# Designing a minibinder against a 4'-phosphopantetheinyl transferase domain-containing protein

The target was a 4'-phosphopantetheinyl transferase domain-containing protein from Bacillaceae.

Target sequence: MIEWEMTNSIPPLTKQVCQVWLADISDLQSWHIQLLDRKERERVQLFRNEQDRACFMIGCVISRFVLAAQLNVDPHEVPIDRTCPACRQAHGRPQLLGLSFQWSIAHSGKKVLVAFTDGTPVGVDVERLDNSSLLDIKQMANEVLTEEEKYHLFQAFPQEQRKVFYTYWTRKEAILKAMGKGLQISPLHVIVSAPHQIPRLLDFKDNPDCIHHAVMYPLEMDDSYVASLALLGDTCKRIERYDARMLLREGFR

Starting binder sequence: MSDVEYLLFLIEYEDLDFLEVIRKIRKLMKEGNKKEYKEVLKEMIEIMEMRGFNSESFKRILKEFD

Structure prediction before any mutation:
Amino acid sequence: MIEWEMTNSIPPLTKQVCQVWLADISDLQSWHIQLLDRKERERVQLFRNEQDRACFMIGCVISRFVLAAQLNVDPHEVPIDRTCPACRQAHGRPQLLGLSFQWSIAHSGKKVLVAFTDGTPVGVDVERLDNSSLLDIKQMANEVLTEEEKYHLFQAFPQEQRKVFYTYWTRKEAILKAMGKGLQISPLHVIVSAPHQIPRLLDFKDNPDCIHHAVMYPLEMDDSYVASLALLGDTCKRIERYDARMLLREGFR
Amino acid sequence: MSDVEYLLFLIEYEDLDFLEVIRKIRKLMKEGNKKEYKEVLKEMIEIMEMRGFNSESFKRILKEFD
């Protein structure tokens, strides 16, 4: 089992690494709100659900801690821009204008993952296995899995089917996030390797040349979750795995 | 904030993935007023199409309530 290193010392984000930080929303602290910018604080007030609010806050806090360490500024000073390129509203993918740092945030259940790179498009996804019944998985499979992928899913033993489904899904979603194409492209257009195989992008119907530029990694977590990581670039990176509990509870040094 | 507005709020800022959108819609349709949520889903589809999002799965879900 690959361990997640617990630390509040944030290493440099070099071009040779991808940092992945894992958090549990139970580590949210009352002082974390002070690290957010004005727009983030305003958005926090709009959540109806405490779990949704905690996931958003944790994602923001981890992003600000890690980026602040790279920029040598206070977390609230990190100039995160969320301008949507299509409509110019503040709901776009977060970025640092004029800088090469990139990151991707995912959450499911009580877990939050944030993956960071310098210069390489990155996508991460995580799913709690008990989010759906087997009947719900059958319905969702029609929307996200090809006929061949569904065949493999339903050949698996019932007790394995949730893991098979979510492994396919997290691999597809990580790719779509790395491409910045979230809800724009059907998951049916993204063909990934089967769960028992090394994670790979096998085909991408909208731009087939992408298969030559994608590298995928599994992210091992406790048995209740599956997670996947994708990088768009020809260079494999060292994947550094950190547990954010100490960082969230103590702040960084 | 209406249920549609809240779901769009989650989509817009959370970078909510395709599967989570489907799951939340299906939960709303099972637990709520189907006629009210059918209209909500229609409005959401229009907004998603205006933003360039894929709407085919959501159109199929809408048909399930006919």

All structures and binding effects described here were predicted by computation rather than measured in a laboratory.

## 1. Tyr6 to Ile, Phe9 to Ala

The first mutant changed the binder's Tyr6 to Ile and Phe9 to Ala, and predicted binding was reduced. In the starting design, these first-helix rings lay against the target's Arg43, Leu46, Phe47 and Arg48. Tyr6 also hydrogen-bonded to the target's Asp52 and the backbone of Arg48 and Asn49. The mutant could not be placed reliably, plausibly because the smaller side chains gave up both aromatic surface and a hydroxyl. The starting sequence remained the working design.

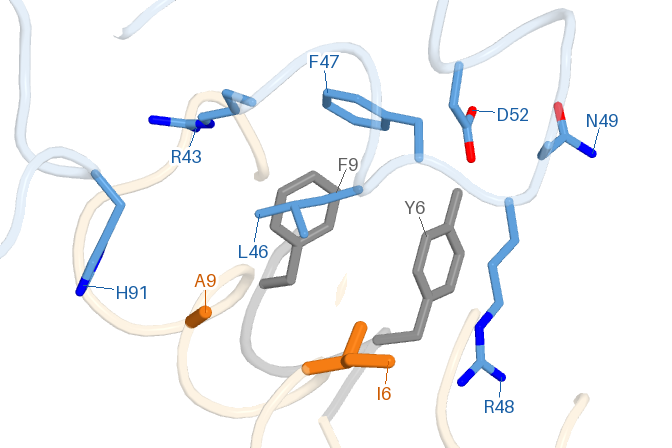
Tyr6 to Ile and Phe9 to Ala near target Arg43, Leu46, Phe47 and Arg48, with old side chains gray, new ones orange and target residues blue. Each close-up shows one of several predicted models, with close polar atoms joined by dashes; the description keeps to bonds found in a majority of the models.

## 2. Glu14 to Asn, Phe53 to Glu, Ser57 to Lys, Arg60 to Lys

Together, Glu14 to Asn, Phe53 to Glu, Ser57 to Lys and Arg60 to Lys were computed to be unfavorable. No dependable binding geometry emerged. The binder's Glu14 had lacked a stable partner, but Phe53 had rested on target Leu183 and Gln184, while Ser57 and Arg60 held target Glu143 by a hydrogen bond and a salt bridge. Placing a charge beside a leucine or crowding Glu143 could each have hurt. None of the substitutions was kept.

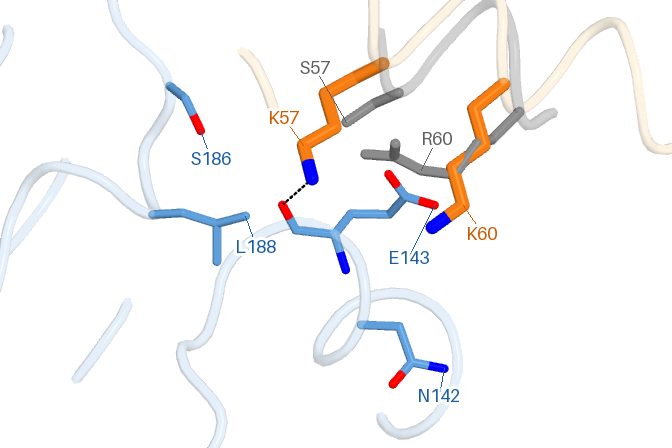
Ser57 to Lys and Arg60 to Lys near target Asn142, Glu143, Ser186 and Leu188.

## 3. Glu12 to Asn, Phe18 to Lys

Changing Glu12 to Asn and Phe18 to Lys was predicted to weaken binding. Phe18, in the binder's second helix, had occupied a hydrophobic patch formed by target Val144, Trp169, Leu183 and Pro187, whereas lysine reached only Leu183. In the first helix, Asn12 merely grazed target Arg43 and His91, where Glu12 had leaned on His91. Swapping a well-enclosed ring for a charged chain seemed the likelier cost, and both changes were dropped.

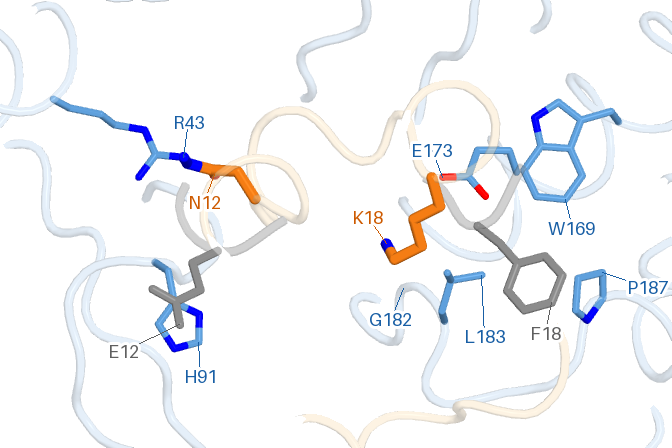
Phe18 to Lys and Glu12 to Asn, with target Trp169, Leu183, Pro187, Arg43 and His91.

## 4. Phe53 to Trp

With Phe53 changed to Trp, predicted binding was essentially unchanged. The larger ring in this binder loop still touched target Leu183 but no longer Gln184, and the binder's Tyr6 lost its hydrogen bond to target Asp52. The added bulk apparently found nothing more to cover, so Phe53 stayed.

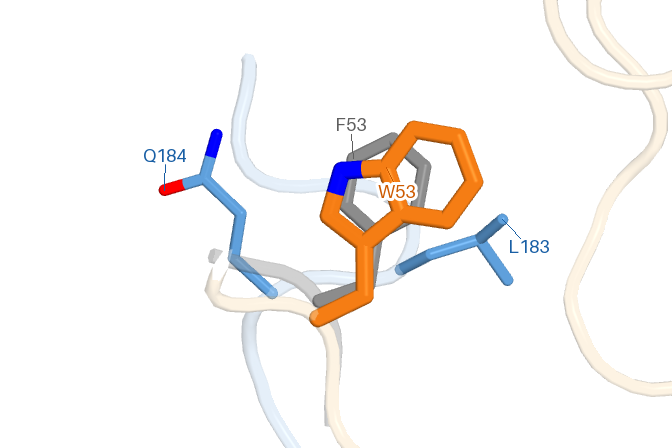
Phe53 to Trp beside target Leu183 and Gln184.

## 5. Phe9 to Trp, Asp15 to Glu, Arg26 to Ile, Asn54 to Tyr

This mutant combined Phe9 to Trp, Asp15 to Glu, Arg26 to Ile and Asn54 to Tyr, and predicted binding improved. The binder's loop residue Asp15 had made no consistent contact. Glutamate, one methylene longer, formed a salt bridge with target Arg43 and lay against Phe47.

The other positions kept their target partners: Trp9 covered Arg43, Leu46 and Phe47, Ile26 met Gln139, and Tyr54 touched Ser186 and retained a backbone-to-backbone hydrogen bond with Leu183. The new salt bridge was an appealing explanation, but no substitution was tested alone. All four entered the working design.

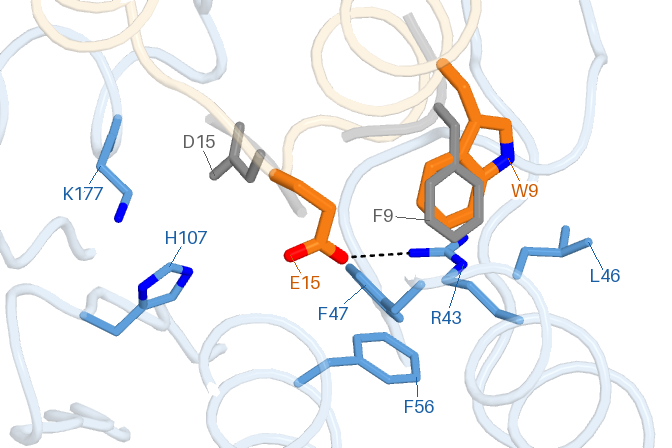
Phe9 to Trp and Asp15 to Glu near target Arg43, Leu46 and Phe47.

## 6. Phe53 to Trp

On the updated working design, Phe53 to Trp reduced predicted binding. Either ring touched target Leu183, so the local contacts did not explain the result. Elsewhere, the binder's Ile11 and Val21 left Leu183 and Phe18 left target Trp169, while Leu19 gained target Val144. The bigger ring may have shifted its neighbors, showing how a substitution's effect can depend on the surrounding sequence. Phe53 was retained.

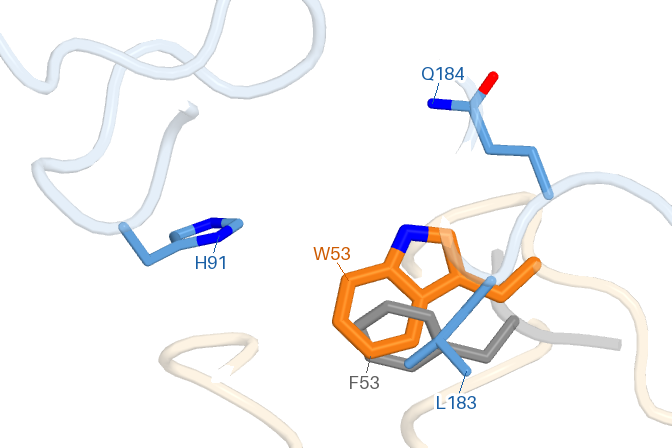
Phe53 to Trp with target His91, Leu183 and Gln184.

## 7. Trp9 to Phe, Tyr13 to Glu

The pairing of Trp9 to Phe with Tyr13 to Glu was computed to be unfavorable. Phe9 reached only target Leu46, giving up Arg43 and Phe47. One helical turn along, Glu13 traded tyrosine's packing against target Arg43 and His91 for a salt bridge and a backbone hydrogen bond to Arg43. That charge pairing looked reasonable, so the reduced coverage at position 9 may have been the problem. The working design did not change.

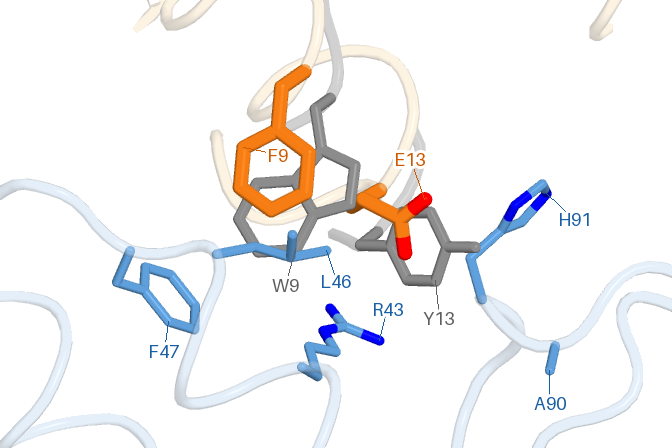
Tyr13 to Glu and Trp9 to Phe near target Arg43, Leu46, Phe47 and His91.

## 8. Tyr6 to Arg, Tyr54 to Phe

Predicted binding fell sharply when Tyr6 became Arg and Tyr54 became Phe. Arg6 put a positive charge beside the target's Arg48 and lost tyrosine's contact with Phe47 and hydrogen bond to the Arg48 backbone. The binder's nearby Ser2 and Leu10 also lost their hold on this region. Phe54, by contrast, preserved its predecessor's contacts and added target Ile185. This pointed toward repulsion and lost packing at position 6, although neither change was isolated. Both tyrosines stayed.

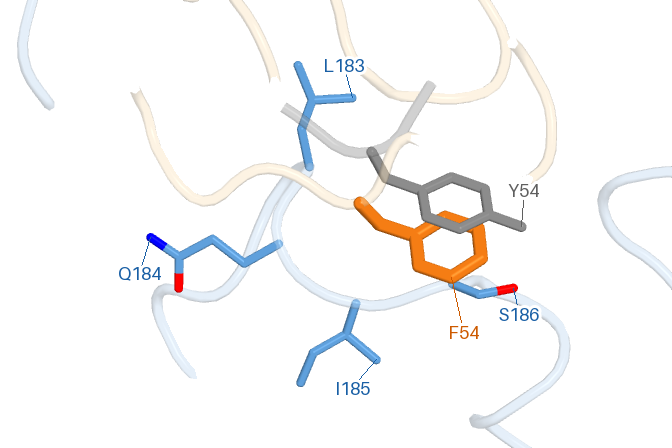
Tyr54 to Phe beside target Leu183, Gln184, Ile185 and Ser186.

## 9. Glu15 to Met, Leu19 to Tyr

Glu15 to Met together with Leu19 to Tyr was predicted to weaken binding. Met15 still lay against target Arg43 and Phe47 but could not form the salt bridge. In the second helix, Tyr19 kept leucine's contacts with target Met140, Phe165, Tyr166 and Trp169, reached Glu127, and hydrogen-bonded to Ser132 and Tyr166. Those additions may not have repaid the lost charge pair, or the ring may have been too bulky for the pocket. The mutant was set aside.

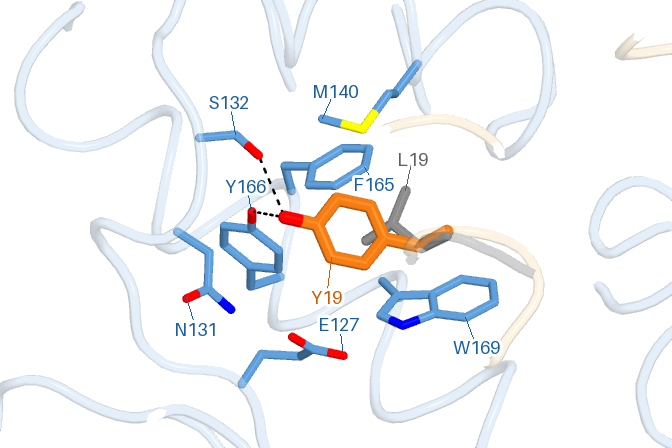
Leu19 to Tyr among target Ser132, Met140, Phe165, Tyr166 and Trp169.

## 10. Trp9 to Tyr, Phe53 to Trp

For Trp9 to Tyr combined with Phe53 to Trp, predicted binding was reduced. Tyr9 kept target Leu46 and Phe47 and hydrogen-bonded to the Arg43 backbone instead of packing against that residue. Trp53 touched target Leu183 and Gln184, but the binder's Ile11 and Val21 again left Leu183. Because Trp53 alone had been unfavorable in this background, Tyr9 could not be blamed separately. Neither was adopted.

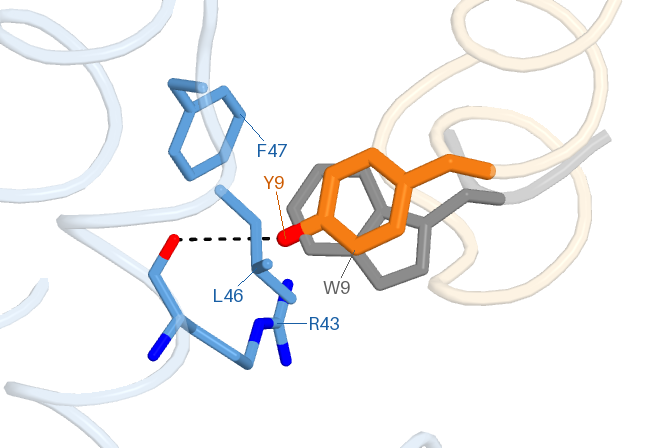
Trp9 to Tyr near target Arg43, Leu46 and Phe47.

## 11. Ile61 to Trp

The single substitution Ile61 to Trp was predicted to strengthen binding. Isoleucine, in the binder's fourth helix, had touched target Gln139 and Glu143. Tryptophan gave up Gln139 but both packed against Glu143 and hydrogen-bonded to it. An indole NH can donate to a carboxylate, which isoleucine cannot, and this probably helped.

Contacts also shifted farther away: the binder's Tyr6 regained hydrogen bonds to target Asn49 and Asp52, and Glu14 replaced Ile11 against target Leu183. Trp61 joined the working design.

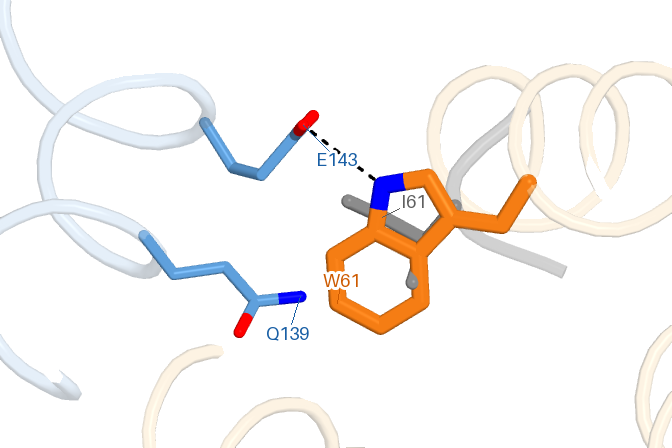
Ile61 to Trp near target Gln139 and Glu143, with the old binder superimposed on the new pose.

## 12. Tyr13 to Glu, Asp17 to Asn

Predicted binding improved with Tyr13 to Glu and Asp17 to Asn. The binder's loop residue Asp17 had sat close to the target's acidic Asp125, Glu127 and Glu173. Asparagine, similar in size but neutral, removed that like-charge pairing and rested on Trp169 and Glu173. Glu13 kept tyrosine's packing with target Arg43 and His91, adding a salt bridge to the former and a hydrogen bond to the latter.

Both changes improved the apparent charge match, though their contributions could not be separated, and Glu13 had been part of an unfavorable pair in mutant 7. Both were carried forward.

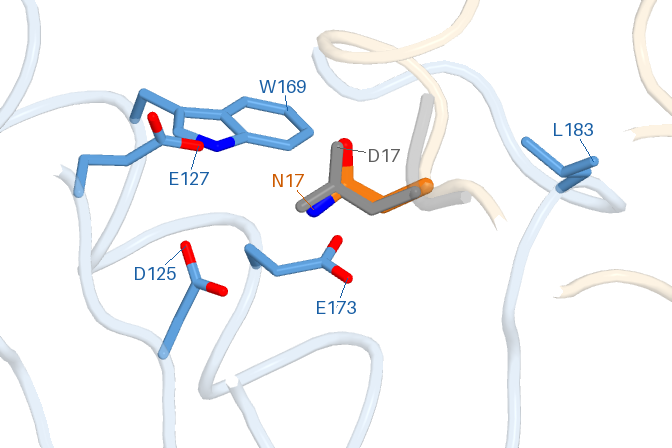
Asp17 to Asn near target Asp125, Glu127, Trp169 and Glu173.

## 13. Tyr6 to Asp, Asn17 to Tyr, Arg23 to Gln, Arg51 to Tyr

The combination of Tyr6 to Asp, Asn17 to Tyr, Arg23 to Gln and Arg51 to Tyr was computed to be strongly unfavorable. The complex no longer had a trustworthy predicted arrangement. The substitutions removed the binder's Tyr6 ring from target Phe47 and Arg48, the Arg23 side chain that paired with target Glu127, and the Arg51 side chain that hydrogen-bonded to target His91. They also put a bulky ring where Asn17 had fitted. Any of these could have contributed, and all were discarded.

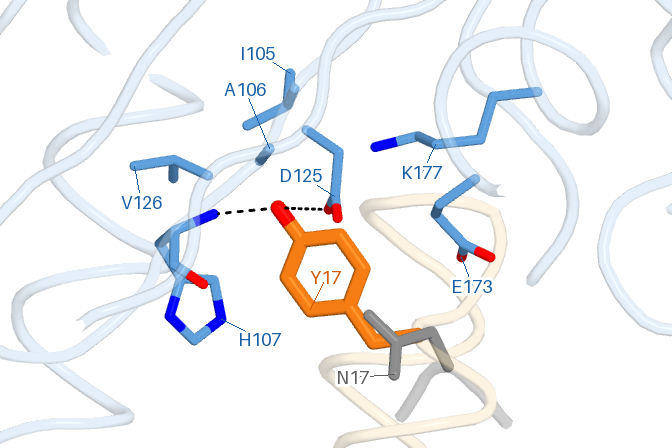
Asn17 to Tyr near target His107, Asp125, Glu173 and Lys177.

## 14. Glu13 to Asn, Glu15 to Leu, Glu20 to His, Arg23 to Phe

A mutant carrying Glu13 to Asn, Glu15 to Leu, Glu20 to His and Arg23 to Phe showed reduced predicted binding. Asn13 still hydrogen-bonded to target Arg43, and Leu15 spread across target Phe47, Asp52, Cys55, Phe56 and His107. His20 hydrogen-bonded to target Glu127, where Glu20 had only brushed His107, and Phe23 turned toward target Ser132, Asp136 and Met140.

However, the salt bridges from binder positions 13 and 15 to Arg43, and from 23 to Glu127, all disappeared. The new packing seemingly could not replace them, and the working design was left as it was.

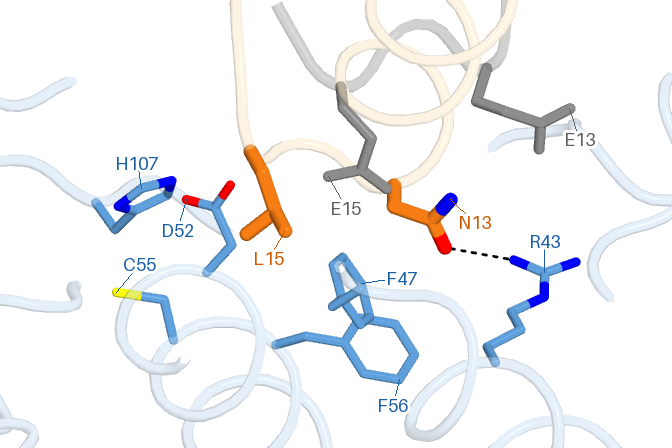
Glu15 to Leu and Glu13 to Asn near target Arg43, Phe47, Phe56 and His107, with the old binder superimposed on the new pose.

## 15. Ser57 to Thr

Ser57 to Thr left predicted binding about the same. Both residues, in the binder's fourth helix, touched target Glu143 and hydrogen-bonded to it. The hydroxyl was preserved and the extra methyl found no new partner, so Ser57 stayed.

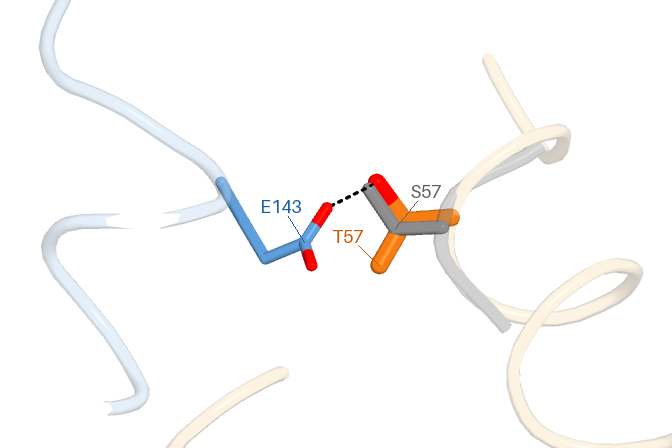
Ser57 to Thr beside target Glu143.

## What the predictions favored

The best design was mutant 12, with a confidently modeled interface and far better predicted binding than the start. It carried Trp9, Glu13, Glu15, Asn17, Ile26, Tyr54 and Trp61.

Final binder sequence: MSDVEYLLWLIEEEELNFLEVIRKIIKLMKEGNKKEYKEVLKEMIEIMEMRGFYSESFKRWLKEFD

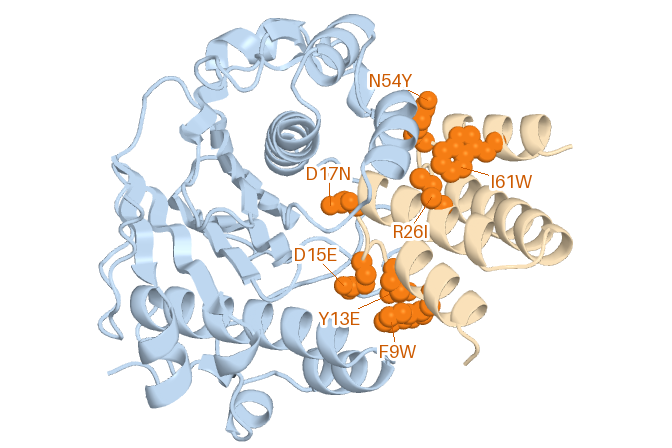
The final complex, with the target pale blue, the binder pale orange and side chains that differ from the start as orange spheres.

The predictions favored aromatic binder residues, Tyr6 and Trp9, over the target's Leu46 to Asn49 stretch, and hydrophobic Phe18 and Leu19 in the patches around target Leu183, Met140 and Trp169. Phe53 sufficed beside Leu183, while position 54 bonded to that residue through its backbone.

Around these patches, they favored complementary polar groups: binder Glu13 and Glu15 for target Arg43, Arg23 for Glu127, and neutral Asn17 beside the acidic cluster. Target Glu143 was best served by a small hydroxyl residue at binder position 57, Arg60 and Trp61, the last being the only improvement traced to a single substitution.

The computed results argued against replacing Tyr6, putting a charge at position 18, enlarging Phe53, placing like charges together, or trading salt bridges for extra packing. Most of these lessons came from combined substitutions, so they were firmer as patterns than as verdicts on single residues.